User: I want to learn what makes an antibody Fv better against this target. The target is a DUF35 domain-containing protein from Chloroflexota: MIRAGILVVKETGQKTTIQGEEHRYVRCVLADETNPERRFECRVLDVDDVGVNIGEPIQLQVQKVVTDRRSGVVRFDCTLLPPGE
The starting design, heavy then light chain: VH: DVQLQESGPSLVKPSQTLSLTCSVTGDSVTSGEWSWIRKFPGNRLEYMGYVSSGGFTNYNPSLKSRISITRDTSKNQYYLDLNSVTTEDTATYYCANTRKFYWGQGTLVTVSA VL: DIVLTQSPATLSVTPGNSVSLSCRASQSISQFLHWYQQKSHESPRLLIKYATKLASGIPSRFRGRGRGTRFRLSINSVETEDFGMYFCQQDLAGRYTFGGGTKLEIK

Co-folded model of the target and the binder:
Amino acid sequence: MIRAGILVVKETGQKTTIQGEEHRYVRCVLADETNPERRFECRVLDVDDVGVNIGEPIQLQVQKVVTDRRSGVVRFDCTLLPPGE
Amino acid sequence: DVQLQESGPSLVKPSQTLSLTCSVTGDSVTSGEWSWIRKFPGNRLEYMGYVSSGGFTNYNPSLKSRISITRDTSKNQYYLDLNSVTTEDTATYYCANTRKFYWGQGTLVTVSA
Amino acid sequence: DIVLTQSPATLSVTPGNSVSLSCRASQSISQFLHWYQQKSHESPRLLIKYATKLASGIPSRFRGRGRGTRFRLSINSVETEDFGMYFCQQDLAGRYTFGGGTKLEIK
Repeated sequence: MIRAGILVVKETGQKTTIQGEEHRYVRCVLADETNPERRFECRVLDVDDVGVNIGEPIQLQVQKVVTDRRSGVVRFDCTLLPPGE
Repeated sequence: DVQLQESGPSLVKPSQTLSLTCSVTGDSVTSGEWSWIRKFPGNRLEYMGYVSSGGFTNYNPSLKSRISITRDTSKNQYYLDLNSVTTEDTATYYCANTRKFYWGQGTLVTVSA
Repeated sequence: DIVLTQSPATLSVTPGNSVSLSCRASQSISQFLHWYQQKSHESPRLLIKYATKLASGIPSRFRGRGRGTRFRLSINSVETEDFGMYFCQQDLAGRYTFGGGTKLEIK
């Protein structure tokens, strides 16, 4: 699944533990271009940056969908798309 | 329903640290952006900064040497510490999540000798 | 930082008349601009989200317009409860900013 939108938050240098291993990530929040109230909380795993500036469109490959039990917030664990042909 | 409630002293002496707590119910501080905003006596609003996932912080550059925003996920609270205050820091302080449009009621903090 | 410039600083109006408030951004923020009303001793109240969308519970006499760098808030037939401060706020960038405000007061 591909998650696409306007990059409205980019927070580099984040770290988390997944299955006992530390992963660095960039926190990204994407807004739907047609309905900006729809925001997607994404963690882009194992990168230092996503190569896109705030205000620009971005596409991310979704690897896992996670729901935070305390907030009910749905989060997408993502990777960068490979360069396409 | 989500509620944000500020607590802390209403009077702080110059050169001290202003410390405030925001208690959050109905949502979790573990994700999203949890902010402090202040309103000066002249009705000017200033975005002070936020704390988010993983403890990331983003501060207003004018406050960066003096501000700390932290959280305690077990208590579902987040905090403002503003060091070395002067009378110019007298303001009503709000905790807020401006992305979700949540605001606390505000607490007036006066900095006076 | 993205600077939001609101004008006028003060707007005097007789109830029943219509007004328009301006917010200008120092760079494009697309539609990521929100309008708040704040009365004395109250928290900000969301009026318009994403430049044009009326927030829940807000009367239809409020209308937002604009995209990019220029935004307006219109109040059709101002009522006595509408007097107070109005702020625009952007949330495109991670360091969110507010405009300086417009005071709407009785003429």
How does it sit?

Model: Residues are numbered sequentially along each chain. The structures are modelled, and each verdict on binding is a computer model's score of a predicted interface, not a measurement.

In the starting pose, heavy Glu33 forms a salt bridge with target Arg27, while heavy Tyr50 and Ser52 each hydrogen-bond to target Glu11. Light Phe32 lies against target Ile6, Val8, Ala31 and Pro36, and light Leu92 against Gly55. Two light-chain salt bridges flank this greasy patch: Lys49 with target Glu37, and Asp91 with target Arg39. This is the first working design.

User: What happens with heavy Tyr50 to Lys and light Leu92 to Ile together?

Model: The mutant ranks lower, so the working design stays. Tyr50 (CDR-H2) hydrogen-bonds to target Glu11, and Leu92 (CDR-L3) rests on target Gly55. The model places neither replacement reliably. Lys could still attract Glu11 and Ile is as greasy as Leu, so the contacts don't explain the loss, nor can it be assigned to one substitution.

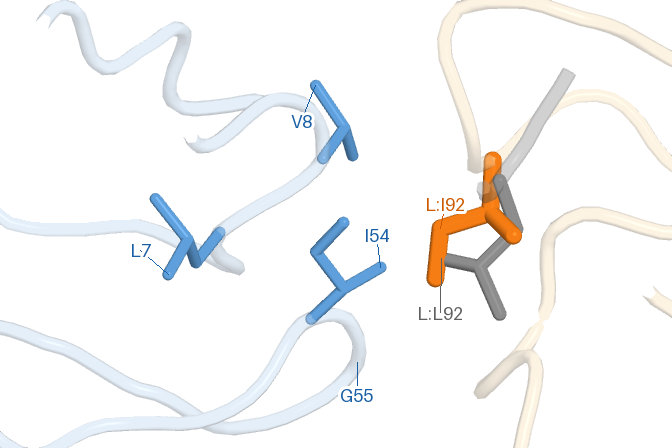
Light Leu92 to Ile beside target Leu7, Val8, Ile54 and Gly55, with the old side chain gray, the new one orange and target residues blue. The close-ups each come from a single predicted structure, whose polar contacts are dashed; the text goes by what most predictions agree on, which may be fewer bonds.

User: And light Lys49 to Ala with light Leu92 to Glu?

Model: This pair is strongly disfavored by the calculation and is not kept. Lys49, a framework residue, pairs with target Glu37, and Ala has no charge to do so. Glu92 would put a charge where Leu met Gly55. Both changes plausibly hurt, but their shares can't be separated.

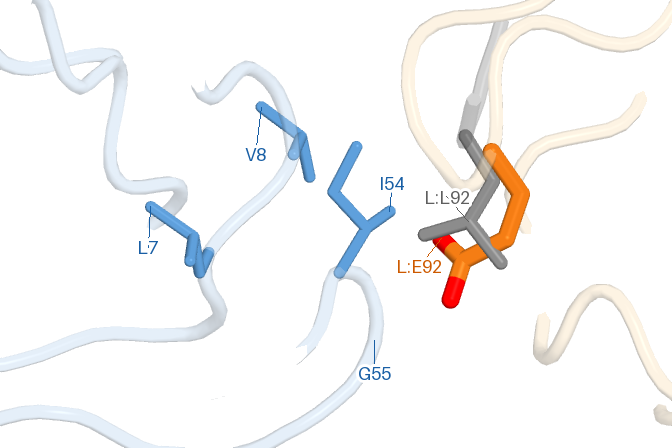
Light Leu92 to Glu, laid onto the earlier design's pose, near target Leu7, Val8, Ile54 and Gly55.

User: Consider a triple mutant: heavy Tyr50 to His, light Asp91 to Ile and light Tyr96 to Lys.

Model: It underperforms in silico, and the working design is unchanged. Asp91 (CDR-L3) starts in a salt bridge with target Arg39, which uncharged Ile cannot form; that may contribute. Tyr50 starts with its hydrogen bond to Glu11, whereas Tyr96 only grazes target Val9. The three effects remain tangled.

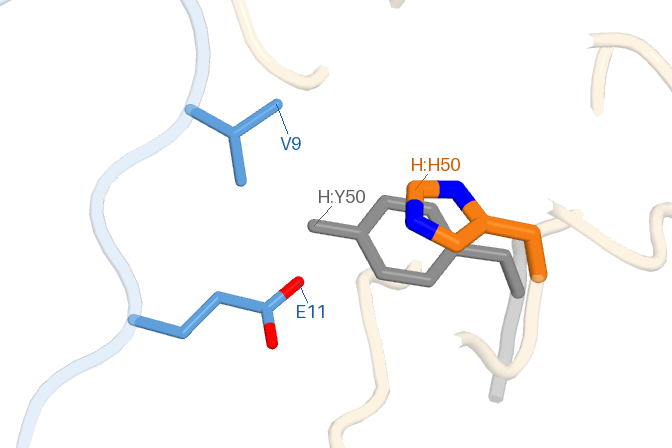
Heavy Tyr50 to His, laid onto the earlier design's pose, with target Val9 and Glu11.

User: What about heavy Tyr50 to Ser plus heavy Gly54 to Leu?

Model: By the score, this mutant is far inferior and is set aside. Ser is much smaller than Tyr, so it probably reaches Glu11 less well. Gly54, also in CDR-H2, has only a marginal contact with target Tyr25, and the model gives no dependable position for Leu there. Either substitution could be responsible.

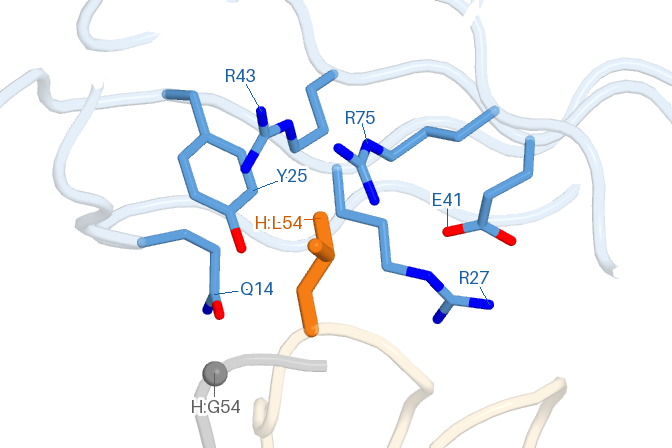
Heavy Gly54 to Leu, laid onto the earlier design's pose, near target Gln14, Tyr25, Arg27, Glu41, Arg43 and Arg75.

User: Now heavy Ser52 to Gln, with light Phe32 to Val?

Model: The calculation disfavors it heavily, and neither change is carried forward. Phe32 (CDR-L1) covers target Ile6, Val8, Ala31 and Pro36; Val is greasy too but smaller, so it likely covers less. Ser52 (CDR-H2) hydrogen-bonds to Glu11, and Gln, though polar, is longer. The result doesn't say which matters more.

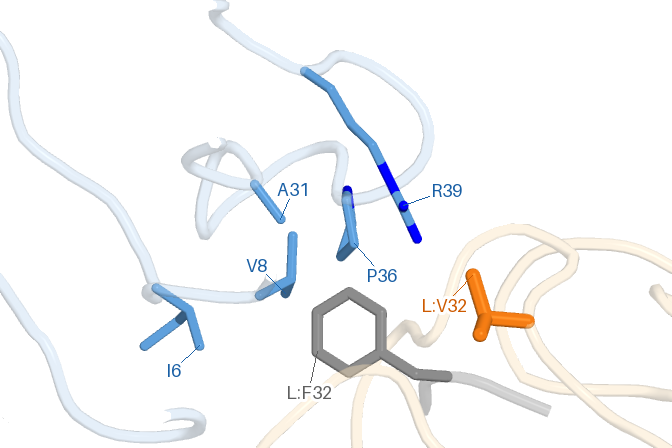
Light Phe32 to Val facing target Ile6, Val8, Ala31, Pro36 and Arg39.

User: Suppose heavy Ser52 to Trp is the only substitution.

Model: It ranks much lower, and this time one position carries the whole effect. The small Ser hydrogen-bonds to target Glu11; Trp is far bulkier, and the model finds no trustworthy placement for it. The likely problem is size.

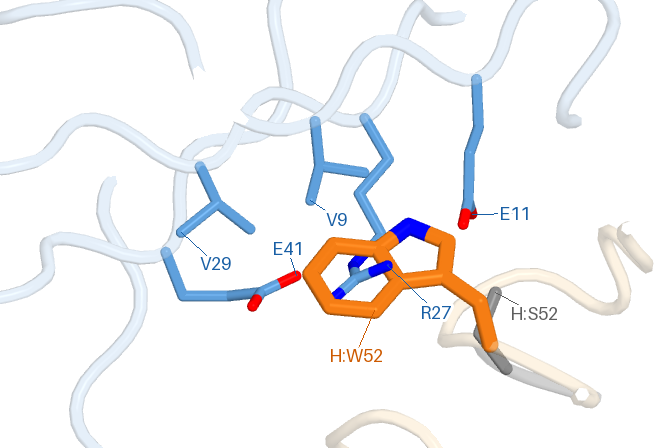
Heavy Ser52 to Trp, laid onto the earlier design's pose, with target Val9, Glu11, Arg27, Val29 and Glu41.

User: And light Lys49 to Asn, also alone?

Model: The mutant is inferior by the score, so Lys49 stays. Asn is polar but neutral, so it cannot replace the salt bridge with target Glu37. With nothing else altered, lost charge is a reasonable inference for the drop.

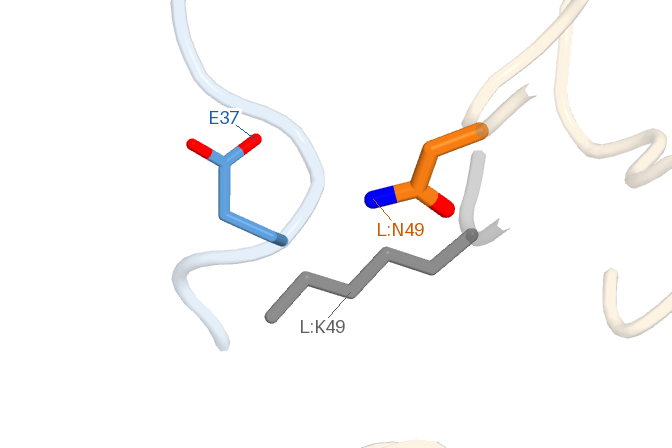
Light Lys49 to Asn beside target Glu37.

User: How does heavy Asn58 to Ile do alongside light Gln31 to Gly and light Gly94 to Ala?

Model: Very poorly in silico: the triple mutant is far behind, and the working design holds. Gln31 (CDR-L1) hydrogen-bonds to the backbone of target Glu33 and lies on Pro36. Gly has no side chain to do either, which may explain part of the loss. Asn58 has no steady contact at this stage, and Gly94 only brushes Val8, so their effects stay unknown.

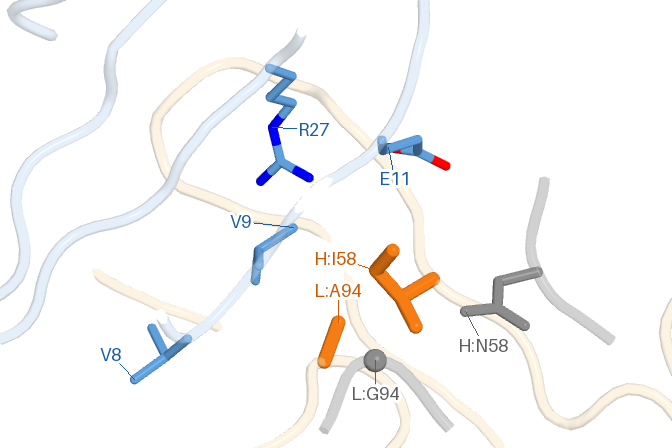
Light Gly94 to Ala and heavy Asn58 to Ile, with target Val8, Val9, Glu11 and Arg27.

User: Next, heavy Thr30 to Ser, heavy Gly54 to Lys and light Lys49 to Arg.

Model: This combination is disfavored, and none of it is retained. Thr30 (CDR-H1) hydrogen-bonds to target Asp68, and Ser keeps a similar polar group. Arg keeps the positive charge that Lys49 offers to Glu37. Lys54, however, would bring positive charge to a region containing target Arg27 and Arg43, a possible but unproven cause.

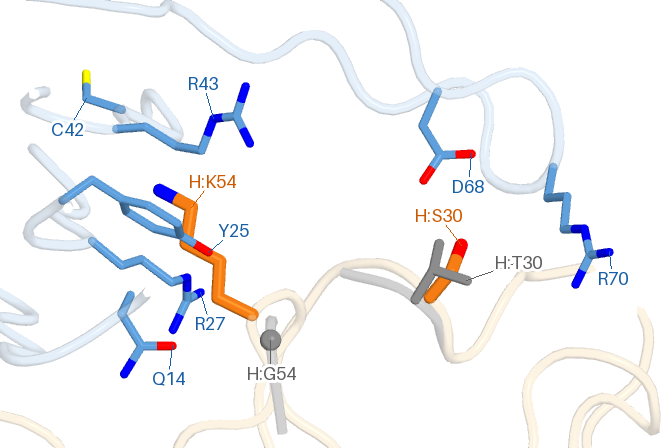
Heavy Gly54 to Lys and heavy Thr30 to Ser, laid onto the earlier design's pose, near target Gln14, Tyr25, Arg27, Cys42, Arg43, Asp68 and Arg70.

User: What of heavy Ser28 to Trp, heavy Ser52 to Arg and light Tyr50 to Arg?

Model: The mutant ranks far lower and is dropped. Light Tyr50 (CDR-L2) packs against target Pro36 and Glu37 and hydrogen-bonds to Arg39; an Arg here could repel Arg39. On the heavy chain, Ser28 touches target Ser71 and Ser52 bonds to Glu11, and both give way to much larger residues. No single change can be blamed.

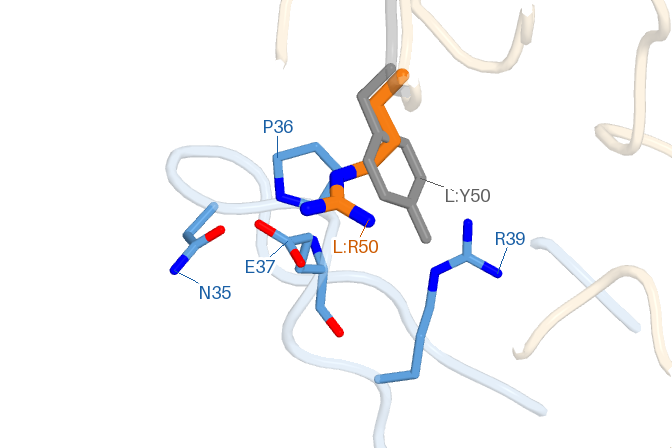
Light Tyr50 to Arg, laid onto the earlier design's pose, with target Asn35, Pro36, Glu37 and Arg39.

User: Try light Leu92 to Tyr by itself.

Model: It is strongly disfavored by the calculation, and Leu92 remains. Leu rests on target Gly55, whereas the model cannot settle the larger, aromatic Tyr. Excess bulk is the likeliest reading.

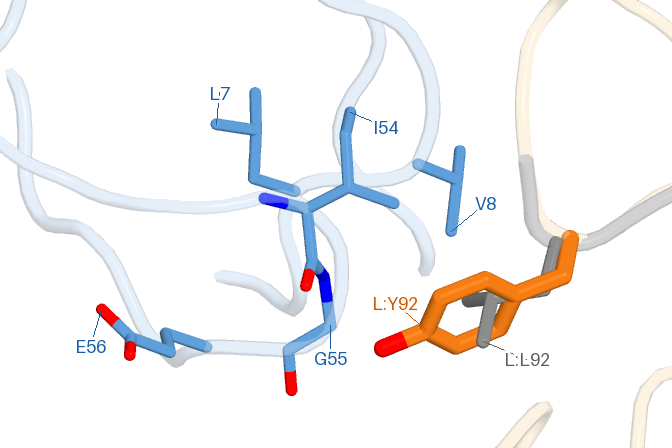
Light Leu92 to Tyr near target Leu7, Val8, Ile54, Gly55 and Glu56.

User: Then light Tyr50 to Trp with light Asp91 to Leu?

Model: The pair underperforms by a wide margin, leaving the working design as it was. Leu cannot maintain Asp91's salt bridge with target Arg39. Trp is aromatic like Tyr but larger, and its fit against Pro36 and Glu37 is unresolved. The lost charge may weigh heavily, though the test doesn't isolate it.

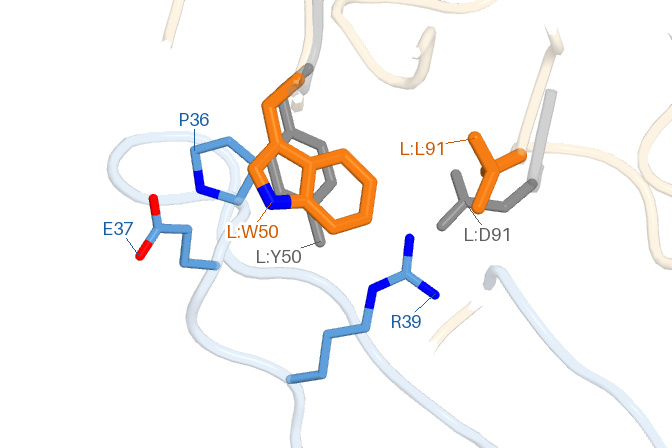
Light Tyr50 to Trp and light Asp91 to Leu, with target Pro36, Glu37 and Arg39.

User: What about light Ser30 to Lys, alone?

Model: The mutant outperforms the working design in silico and replaces it. Ser30 (CDR-L1) has no steady target contact; Lys30 lies against target Ile6. Its longer side chain probably adds contact that Ser is too short to make.

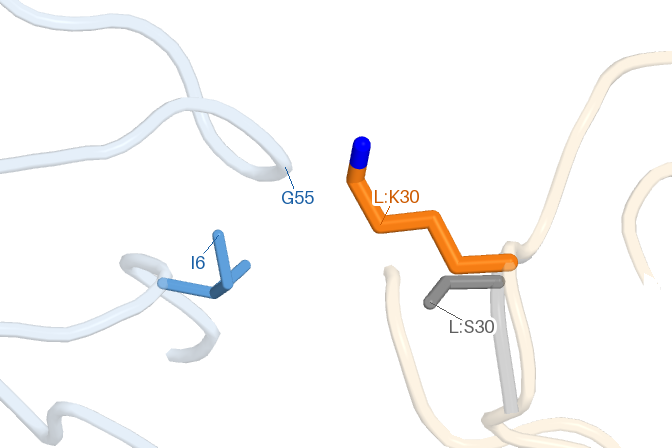
Light Ser30 to Lys beside target Ile6 and Gly55.

User: With Lys30 in place, consider light Gln31 to Ile, light Gly94 to Ala and light Arg95 to His.

Model: The triple mutant is favored by the calculation, and all three substitutions join the working design. Ile31 gives up Gln31's hydrogen bond to the Glu33 backbone but packs on target Glu33 and Pro36, a plausible gain in greasy contact. Ala94 still touches the target only lightly, and residue 95 has no steady contact before or after.

The pose also shifts. Heavy Glu33 loses its salt bridge with Arg27 and heavy Tyr50 its bond to Glu11, while heavy Phe56 now packs on Arg27 and heavy Arg99 hydrogen-bonds to the backbones of Pro36 and Glu37. The improvement belongs to the set, not to Ile31 alone.

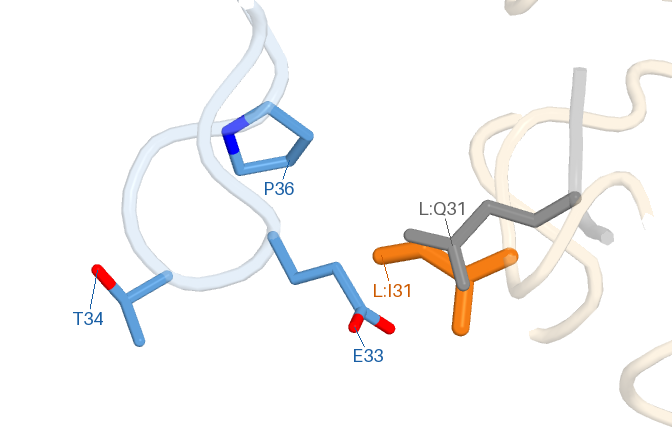
Light Gln31 to Ile with target Glu33, Thr34 and Pro36.

User: From there, heavy Asn58 to Ile and light Lys30 to Tyr?

Model: This mutant is superior by the score and becomes the working design. Ile58 now packs on target Val9, which Asn58 only grazed. Tyr30 keeps Lys30's contacts with Ile6 and Glu33 and adds a hydrogen bond to the Gly55 backbone. Light Gln27 gains one to the Ile54 backbone, while heavy Arg99 loses its bond to Pro36 and light Tyr50 one to the Glu37 backbone. Extra greasy and aromatic contact probably helps, but the two substitutions share the credit.

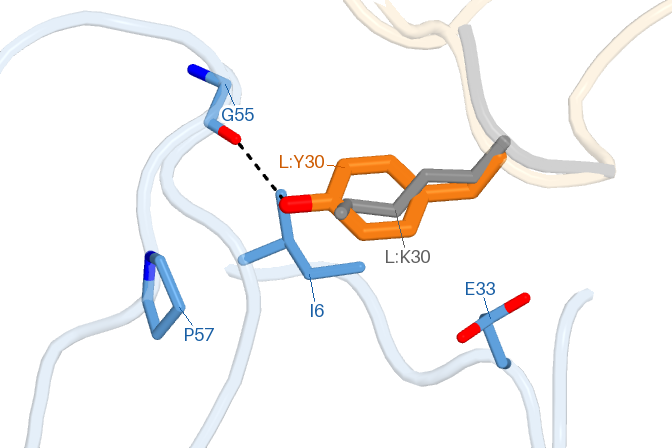
Light Lys30 to Tyr near target Ile6, Glu33, Gly55 and Pro57.

User: And heavy Thr57 to Ile with light Asp91 to Asn?

Model: It ranks far lower, and both changes are rejected. In this pose Asp91 hydrogen-bonds to target Arg39 through its own backbone, which Asn could in principle also do. Losing a negative charge near Arg39 may still matter. Thr57 (CDR-H2) barely meets Glu11, so the contacts leave the size of the drop unexplained.

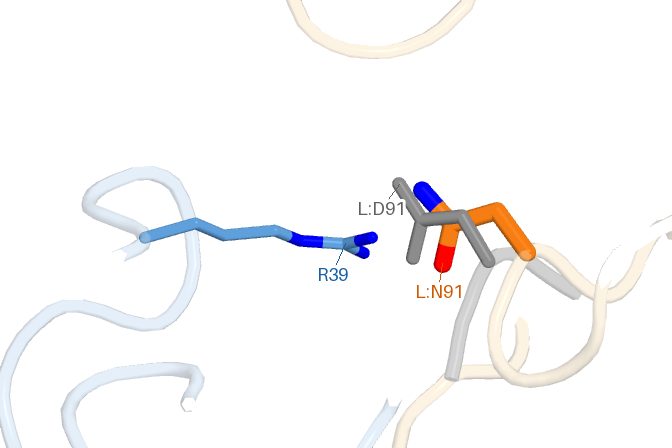
Light Asp91 to Asn beside target Arg39.

User: Which design comes out on top, and what does this target want from a binder?

Model: The best design is the one carrying heavy Asn58 to Ile and light Ser30 to Tyr, Gln31 to Ile, Gly94 to Ala and Arg95 to His. It ranks far higher than the start, with a moderately confident predicted interface: VH: DVQLQESGPSLVKPSQTLSLTCSVTGDSVTSGEWSWIRKFPGNRLEYMGYVSSGGFTIYNPSLKSRISITRDTSKNQYYLDLNSVTTEDTATYYCANTRKFYWGQGTLVTVSA VL: DIVLTQSPATLSVTPGNSVSLSCRASQSIYIFLHWYQQKSHESPRLLIKYATKLASGIPSRFRGRGRGTRFRLSINSVETEDFGMYFCQQDLAAHYTFGGGTKLEIK

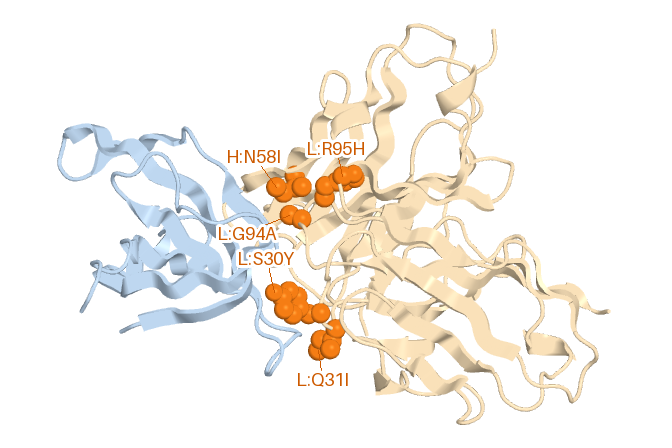
The whole final complex, target pale blue and binder pale orange, with side chains that differ from the start as orange spheres.

The predictions favor a light chain that covers the greasy surface around target Ile6, Ala31 and Pro36. Position 30 wants reach: Lys beats Ser on its own, and Tyr does well in company. Ile suits position 31 within its winning set, while Gly appears only in a losing one. Keep Phe32, and keep Leu92, since Tyr there fails alone and Ile and Glu fail in combinations.

Charge matters at the edges. Light Lys49 suits target Glu37, and neutral Asn is worse by itself; Arg remains unresolved. Every mutant that removes light Asp91 near Arg39 loses, though always with other changes. Light Tyr50 is likewise best left alone on present evidence.

On the heavy chain, keep Ser52 small: Trp fails alone, and Gln and Arg fail in company. Replacing Tyr50 never helps in the mixtures tried, yet its bond to Glu11 disappears in a better-ranked pose, so that bond is not essential. Ile58 and light Ala94 each appear in both a losing and a winning set, so their value seems to depend on their surroundings. Avoid bulk at heavy 52 and light 92, and avoid giving up charge at light 49.